# Refining a nanobody against Toyonsin

The target is Toyonsin, from Bacillus.

Target sequence: MINTAWKIIKALQKYGTKAYNVIKKGGQAMYDSFMAAKAKGWTHAAWWLVEHGSTLGTFYDLLKAAGLID

Starting nanobody, numbered sequentially along the chain: QVQLQESGGGLVQAGGSLRLSCTASGRTSSIFVMGWFRQAPGKEREFVATVLVGDDGADYADSVKGRFTISRDNAKNTVYLQMNSLKPEDTAVYYCAALAVGAGRYAPGQSYWGQGTQVTVSS

In silico complex, binder last:
């Protein structure tokens, strides 16, 4: 499952705004919290994903459904 | 489980340098992020430096930027913190931390913390 976290990070890095708009569909409060962590750097974004339980799965499913993750 | 062992702390004069090491053992293949935090007496634990495993990406607290460098030896499952130009304000217990992803896509991840190593910078 380390690959799932990497796929999320790589999709956000690769697709930029398109990928951010996709994960925003998971909820505004969740999105705002993640973006605050990401603003501090990608390692903080990664740390946030691991700490926030099922959010990693939610972001993965949204990105995969949008075709931004294999 | 993951165990983290810090080393390299000690007493140093202001302007000096120290190199901290943290070695991860156990089920290390799921570790995604490693880093250093510190806690001075009477203060909350604060972020110092973090690095992604398998990537050169690193982030630093503003208070240590340009003075501290985090690096990783993937073969040894070890992260290092090179601390230069040390100031009395850097005095704290330094904790190594590692975050591991869960077993399944929806499984929560786990954080692991070392016991800490004391860094004391005298003026």
């Amino acid at each position: 499952m380390i690959n799932t976290a990497w796929k999320i990070i790589k999709a956000l890095q690769k697709y930029g705004t398109k990928a951010y708009n996709v994960i925003k569909k998971g909820g505004q409060a969740m999105y705002d919290s993640f973006m605050a962590a990401k603003a501090k750097g990608w390692t903080h974004a990664a740390w946030w994903l691991v700490e926030h339980g099922s959010t990693l799965g939610t972001f993965y499913d949204l990105l995969k459904a949008a075709g931004l993750i294999d | 489980q993951v165990q983290l062992q810090e080393s390299g702390g000690g007493l140093v004069q202001a302007g000096g340098s120290l190199r901290l090491s943290c070695t991860a053992s156990g089920r290390t293949s799921s570790i995604f992020v490693m880093g250093w935090f510190r806690q001075a007496p009477g203060k909350e634990r604060e972020f110092v430096a973090t690095v992604l495993v398998g990537d050169d990406g690193a982030d630093y607290a503003d208070s240590v930027k340009g003075r501290f460098t985090i690096s990783r030896d993937n073969a040894k499952n070890t992260v290092y913190l090179q601390m230069n130009s040390l100031k009395p304000e850097d005095t704290a217990v330094y904790y190594c931390a590692a975050l591991a992803v869960g077993a399944g896509r929806y499984a929560p991840g786990q954080s692991y913390w070392g016991q800490g190593t004391q860094v004391t910078v005298s003026s």

All structures and binding effects here are computed, not measured.

## 1. F32L and R105K

The binder's Phe32, in CDR1, rests against the target's Ile2, Ala5, Trp6, Ala46 and Val50. Arg105, in CDR3, touches target Met1, Gly57 and Tyr60 and forms a salt bridge with Asp61. Together the swaps give a predicted gain, and both enter the running best. Leucine keeps the hydrophobic contacts except Ala5, lysine keeps all of arginine's partners, and binder Asp59 picks up target His44. Neither swap can be credited alone.

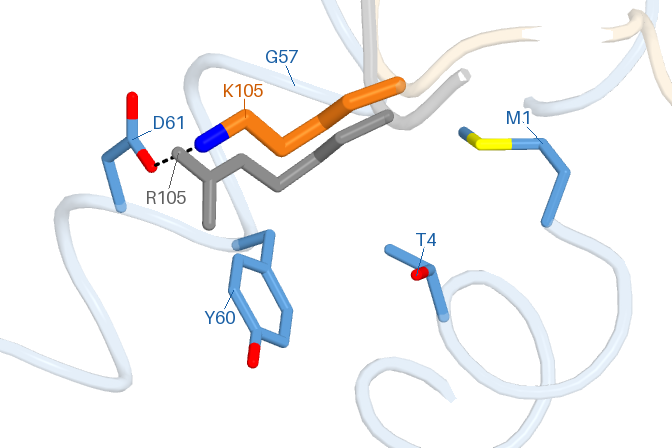
R105K near target Met1, Gly57, Tyr60 and Asp61, with the old side chain gray, the new one orange and target residues blue. These views use one predicted model apiece and draw its polar contacts as dashes; the description keeps to bonds found in a majority of the models.

## 2. L32A

Binder Leu32 sits among target Ile2, Trp6, Ala46 and Val50. Alanine brings a large predicted loss, with no reliable docking. A methyl group is probably too small for a hydrophobic patch that accepts leucine or phenylalanine.

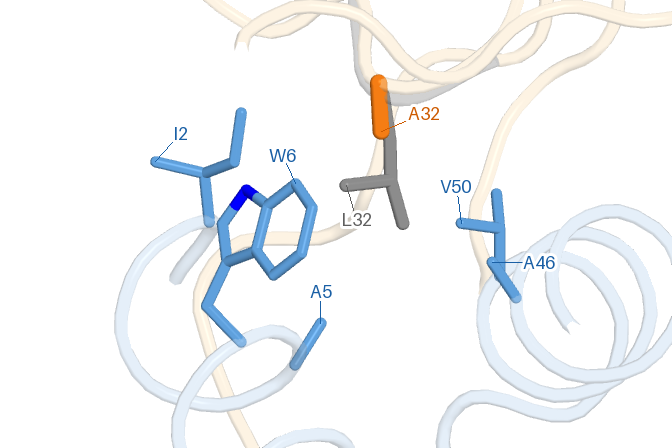
L32A, overlaid on the earlier pose, near target Ile2, Trp6, Ala46 and Val50.

## 3. V53G

Val53, in the binder's CDR2, only grazes target Trp6. Glycine is predicted to be very harmful, leaving the binding mode uncertain. So faint a contact does not explain this; added flexibility may unsettle the loop.

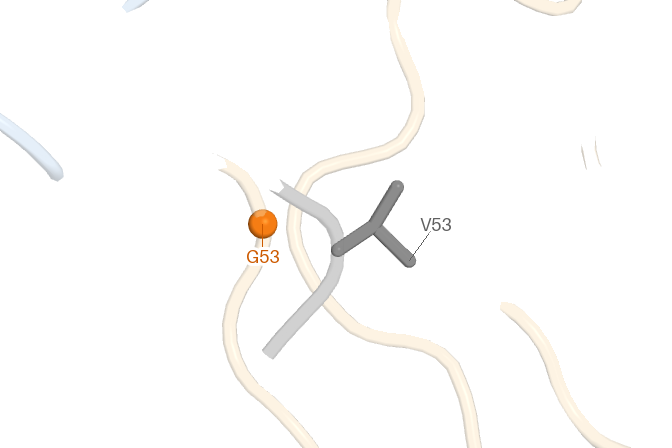
V53G, with no target residue near enough to draw.

## 4. L32K and T50V

Binder Leu32 occupies the patch around target Trp6, while Thr50, in CDR2, touches and hydrogen-bonds to target Thr43. The pair comes out far behind in the prediction, and no convincing complex forms. Lysine would put a charge among nonpolar groups and valine removes a hydrogen-bonding hydroxyl, so either could be responsible.

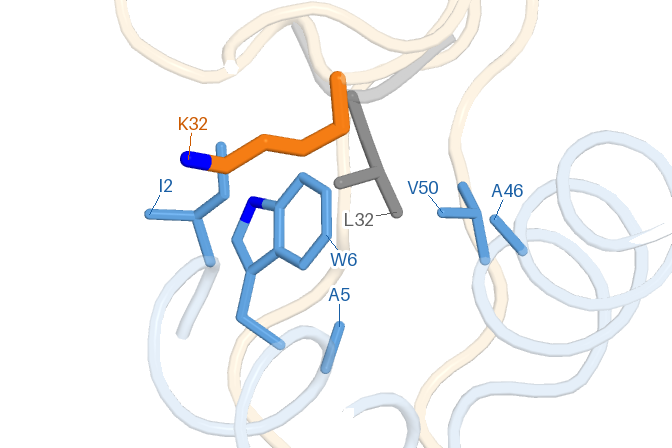
L32K, overlaid on the earlier pose, near target Ile2, Trp6, Ala46 and Val50.

## 5. L99V

Leu99, in the binder's CDR3, lies against target Trp47 and Val50. Valine is expected to enhance affinity greatly and joins the running best. It keeps both partners, while binder Lys105 loses target Met1. The contacts do not account for the gain, though a shorter, branched side chain may seat the loop more comfortably.

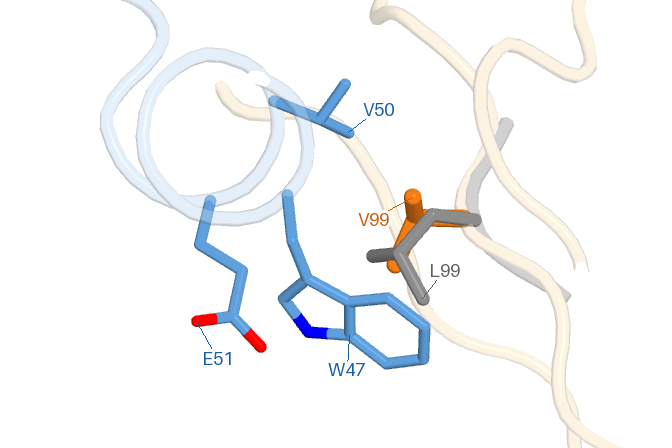
L99V beside target Trp47, Val50 and Glu51.

## 6. Y106I

The binder's CDR3 residue Tyr106 lies over target Ser54 and Gly57, hydrogen-bonds to Asp61 and makes a backbone hydrogen bond with Ser54. The swap produces a large predicted loss. Isoleucine holds no lasting contact, and neighbouring Lys105 loses target Gly57. This helix face seems to suit a flat ring whose hydroxyl can reach Asp61.

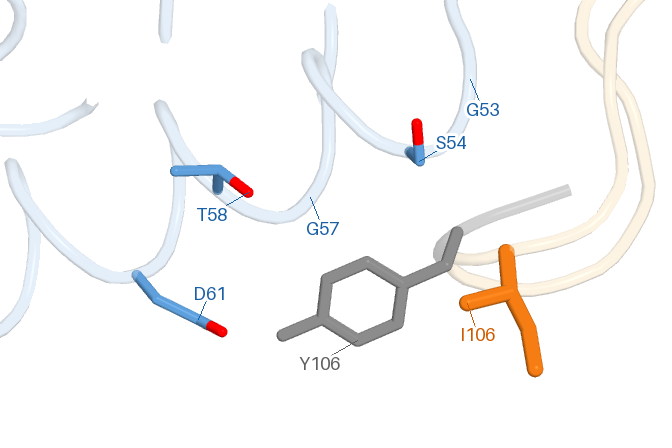
Y106I near target Ser54, Gly57 and Asp61.

## 7. S29R, V101L, Y106F and G109P

Binder Ser29, in CDR1, brushes target Ile2. In CDR3, Val101 touches target Met1 and Ile2, Tyr106 bonds to Ser54 and Asp61, and Gly109 makes a backbone hydrogen bond with Val50. The set is expected to reduce affinity sharply, and it yields no dependable pose. Phenylalanine lacks tyrosine's hydroxyl and proline lacks a backbone NH, both plausible costs, but neither is isolated.

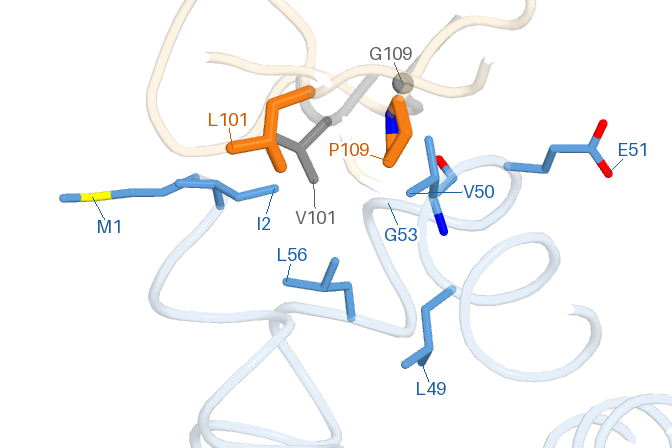
V101L and G109P, overlaid on the earlier pose, near target Met1, Ile2 and Val50.

## 8. L52P, A58S, D59L and A97T

In the binder's CDR2, Leu52 contacts target Trp6 and Thr43, and Ala58 skims Thr43. Asp59 touches target Gly41, Thr43 and His44, hydrogen-bonding to the Trp42 and Thr43 backbone and the Thr43 side chain. CDR3's Ala97 meets target Trp47. These swaps are predicted to be very harmful, and the docking becomes unreliable. Leucine cannot supply aspartate's hydrogen bonds and proline may distort CDR2, although the other swaps could contribute.

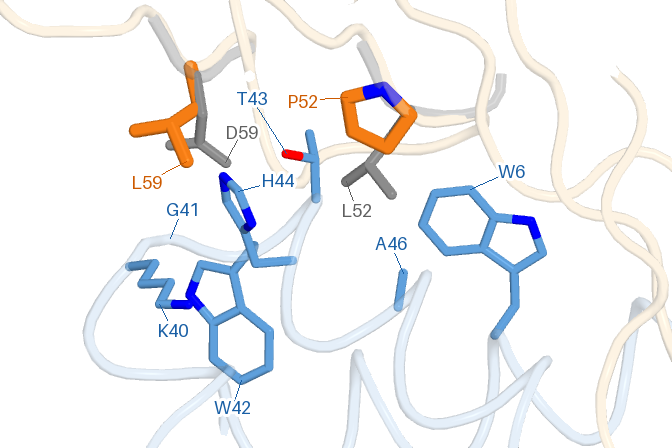
D59L and L52P, overlaid on the earlier pose, near target Trp6, Trp42, Thr43 and His44.

## 9. T50V, L52F, Y106D and G109D

Binder Thr50 bonds to target Thr43 and touches Trp47, while Leu52 meets Trp6 and Thr43. Binder Tyr106 and Gly109 hold target Ser54, Asp61 and Val50. In the prediction this variant falls far behind, without a settled pose. Possible causes include the lost hydroxyls, crowding by phenylalanine and new negative charge near target Glu51 and Asp61.

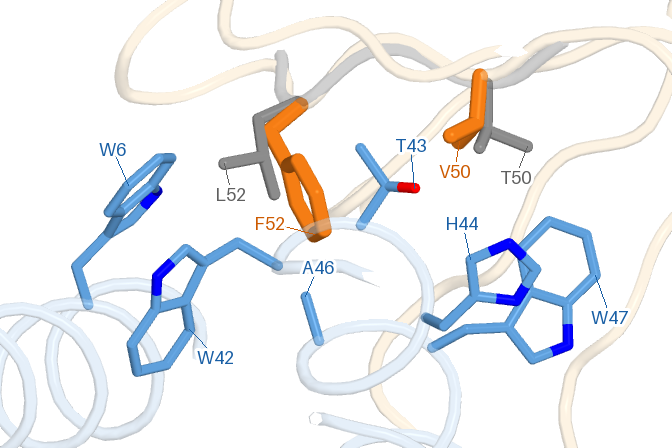
L52F and T50V, overlaid on the earlier pose, near target Trp6, Thr43 and Trp47.

## 10. V33S

Val33, in the binder's CDR1, nestles against target Ala46 and Trp47. A large predicted loss follows, and the nanobody cannot be placed with confidence. Small, polar serine probably covers this nonpolar surface poorly.

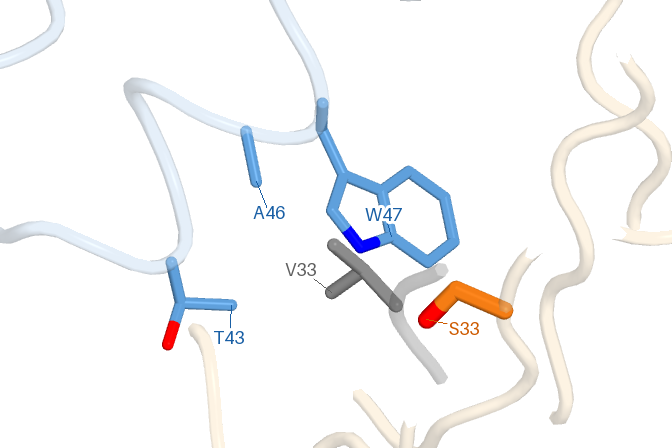
V33S near target Thr43, Ala46 and Trp47.

## 11. P108N

Pro108, in the binder's CDR3, makes only glancing contact with target Val50 and Gly53. Asparagine is predicted to be helpful and is carried forward. It touches target Glu51 and hydrogen-bonds to the Gly53 backbone. The gain likely comes from an amide that can donate a hydrogen bond, which proline cannot.

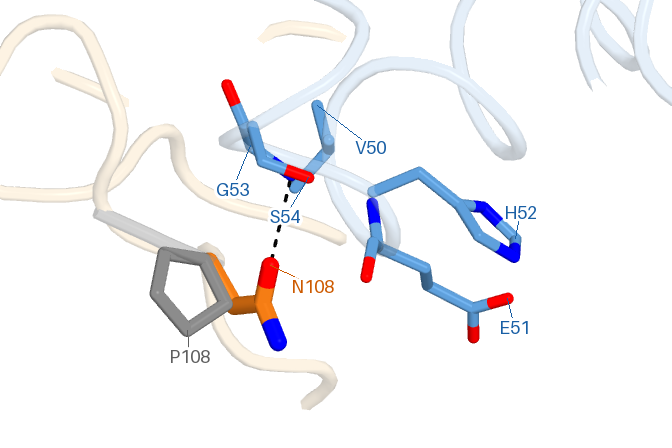
P108N beside target Val50, Glu51 and Gly53.

## 12. T50K, A98V, V101A and K105R

Binder Thr50 bonds to target Thr43 and touches Trp47, which CDR3's Ala98 just reaches. Val101 covers target Met1 and Ile2, and Lys105 touches Met1 and Gly57 while pairing with Asp61. The combination comes out far behind in the prediction.

Lys50 trades the Thr43 hydrogen bond for one to His44, Val98 still only brushes Trp47, and Ala101 retains just a faint touch on Val50. Arg105 keeps the salt bridge and exchanges Met1 for Tyr60, while binder Leu52 gains target Trp42. Losing the Thr43 bond or the cover on Met1 and Ile2 may outweigh the new contacts.

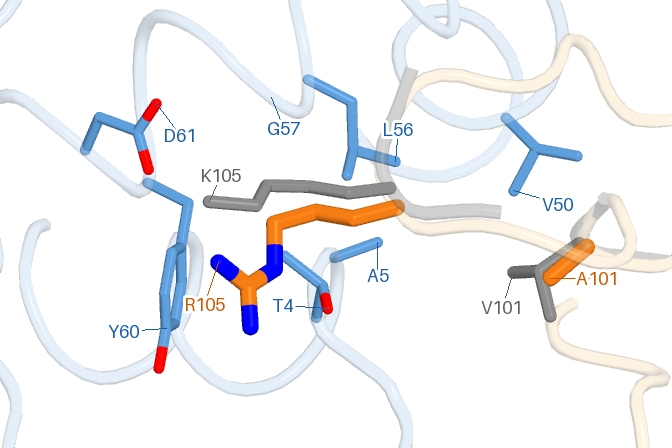
K105R and V101A near target Val50, Gly57, Tyr60 and Asp61.

## 13. V101P

Binder Val101 rests on Met1 and Ile2 at the target's N-terminus. Proline is expected to reduce affinity. It gives up both partners and merely grazes target Val50, while binder Val33 loses target Ala46. Reduced hydrophobic contact is a likely reason in this setting.

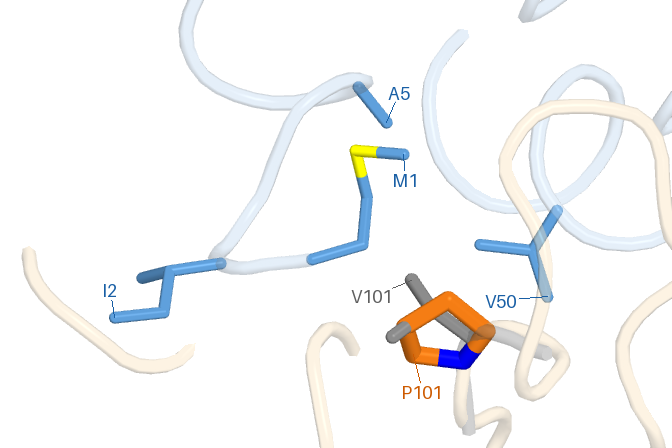
V101P near target Met1, Ile2 and Val50.

## 14. D56G, G57I, V101P and G102S

In the binder's CDR2, Asp56 has no persistent partner and Gly57 skims target Thr43. In CDR3, Val101 touches target Met1 and Ile2, and Gly102 brushes Met1. The result is a predicted gain, and all four swaps pass into the running best.

Ile57 reaches target Trp42, Pro101 now sits against Val50, and Gly56 and Ser102 make no lasting contact. Binder Asn108 adds a hydrogen bond to the target's Glu51 backbone, while Leu32 loses Val50 and Lys105 loses Gly57. Since V101P alone was a predicted loss, its companions apparently offset it or change how it fits. The Trp42 contact is a plausible but unisolated contributor.

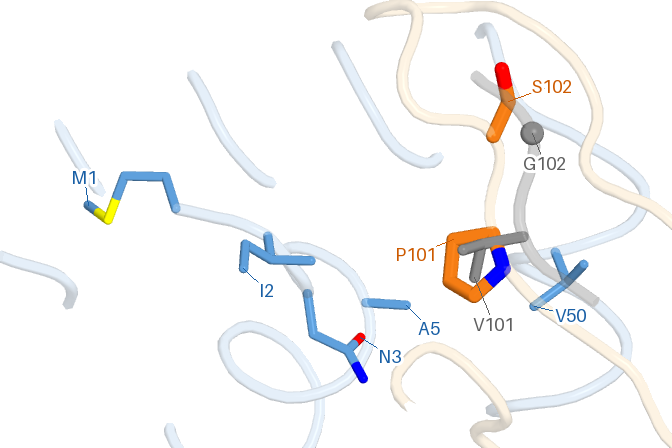
V101P and G102S near target Met1, Ile2 and Val50.

## 15. A107Y

Ala107, in the binder's CDR3, lightly touches target Gly53. Tyrosine is predicted to be harmless but no better, so alanine stays. The ring also only grazes Gly53, suggesting that it finds little surface to use. Binder Lys105 regains target Gly57, while Ala97 loses Trp47 and Tyr106 loses its backbone bond to Ser54.

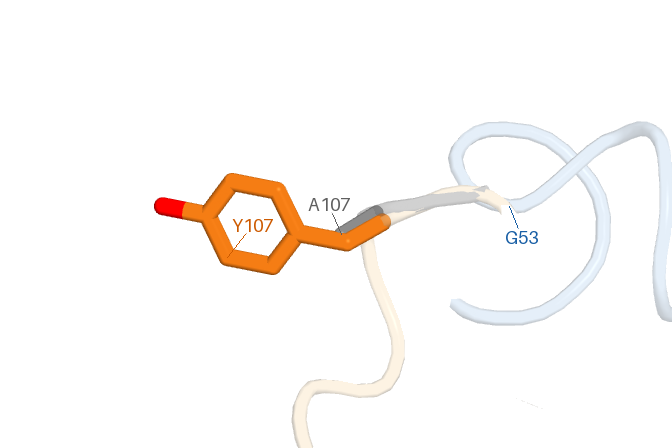
A107Y beside target Gly53.

## 16. I57L

Binder Ile57 leans on target Trp42. The prediction is about level, and the running best keeps isoleucine. Leucine makes the same contact, so this site appears indifferent to the branching of these similar side chains.

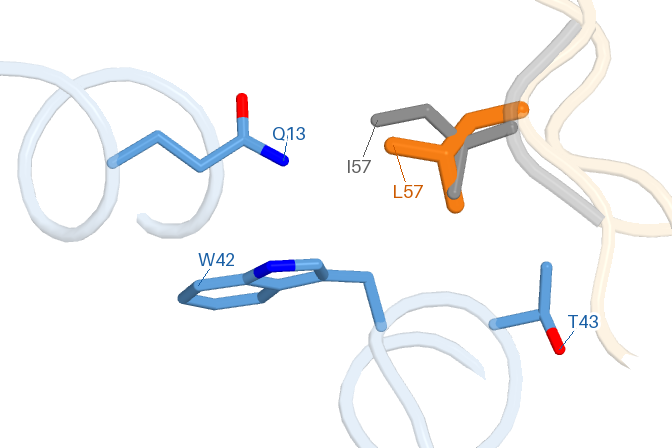
I57L near target Gln13, Trp42 and Thr43.

## What the predictions favor

The overall best design comes from step 14 and carries F32L, D56G, G57I, L99V, V101P, G102S, R105K and P108N. It is predicted to be far ahead of the start, with a confidently modelled interface.

Final sequence: QVQLQESGGGLVQAGGSLRLSCTASGRTSSILVMGWFRQAPGKEREFVATVLVGDGIADYADSVKGRFTISRDNAKNTVYLQMNSLKPEDTAVYYCAAVAPSAGKYANGQSYWGQGTQVTVSS

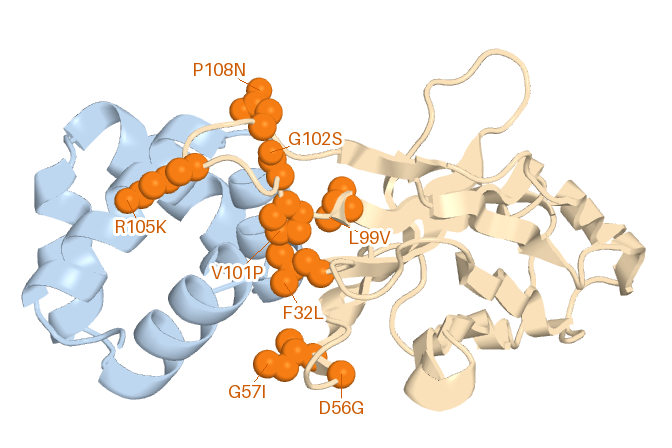
The final complex, with the target pale blue, the binder pale orange and side chains that differ from the start as orange spheres.

The predictions favor hydrophobic cover for the target's Trp6, Ala46, Trp47 and Val50. Binder Leu32, Val33, Leu52, Ala97 and Val99 provide it, with framework Phe37 and Phe47 meeting target Trp47 and His44. Size matters: position 32 needs more than alanine, while 99 prefers valine to leucine. Either isoleucine or leucine at binder position 57 suits target Trp42.

Polar anchors surround this core. Binder Thr50 and Asp59 hydrogen-bond around target Thr43, and Asp55 pairs with target Lys10, although the separate value of each is untested. In CDR3, the modelled interface uses a positive charge at 105 and tyrosine at 106 for target Asp61, an amide at 108 for the Glu51 and Gly53 backbone, and Gly109 for the Val50 backbone.

The predictions argue against alanine at binder position 32, serine at 33, glycine at 53, isoleucine at 106, and proline at 101 without its accompanying swaps. Combinations that disturb the polar anchors also fare badly, and extra bulk at 107 offers no expected benefit.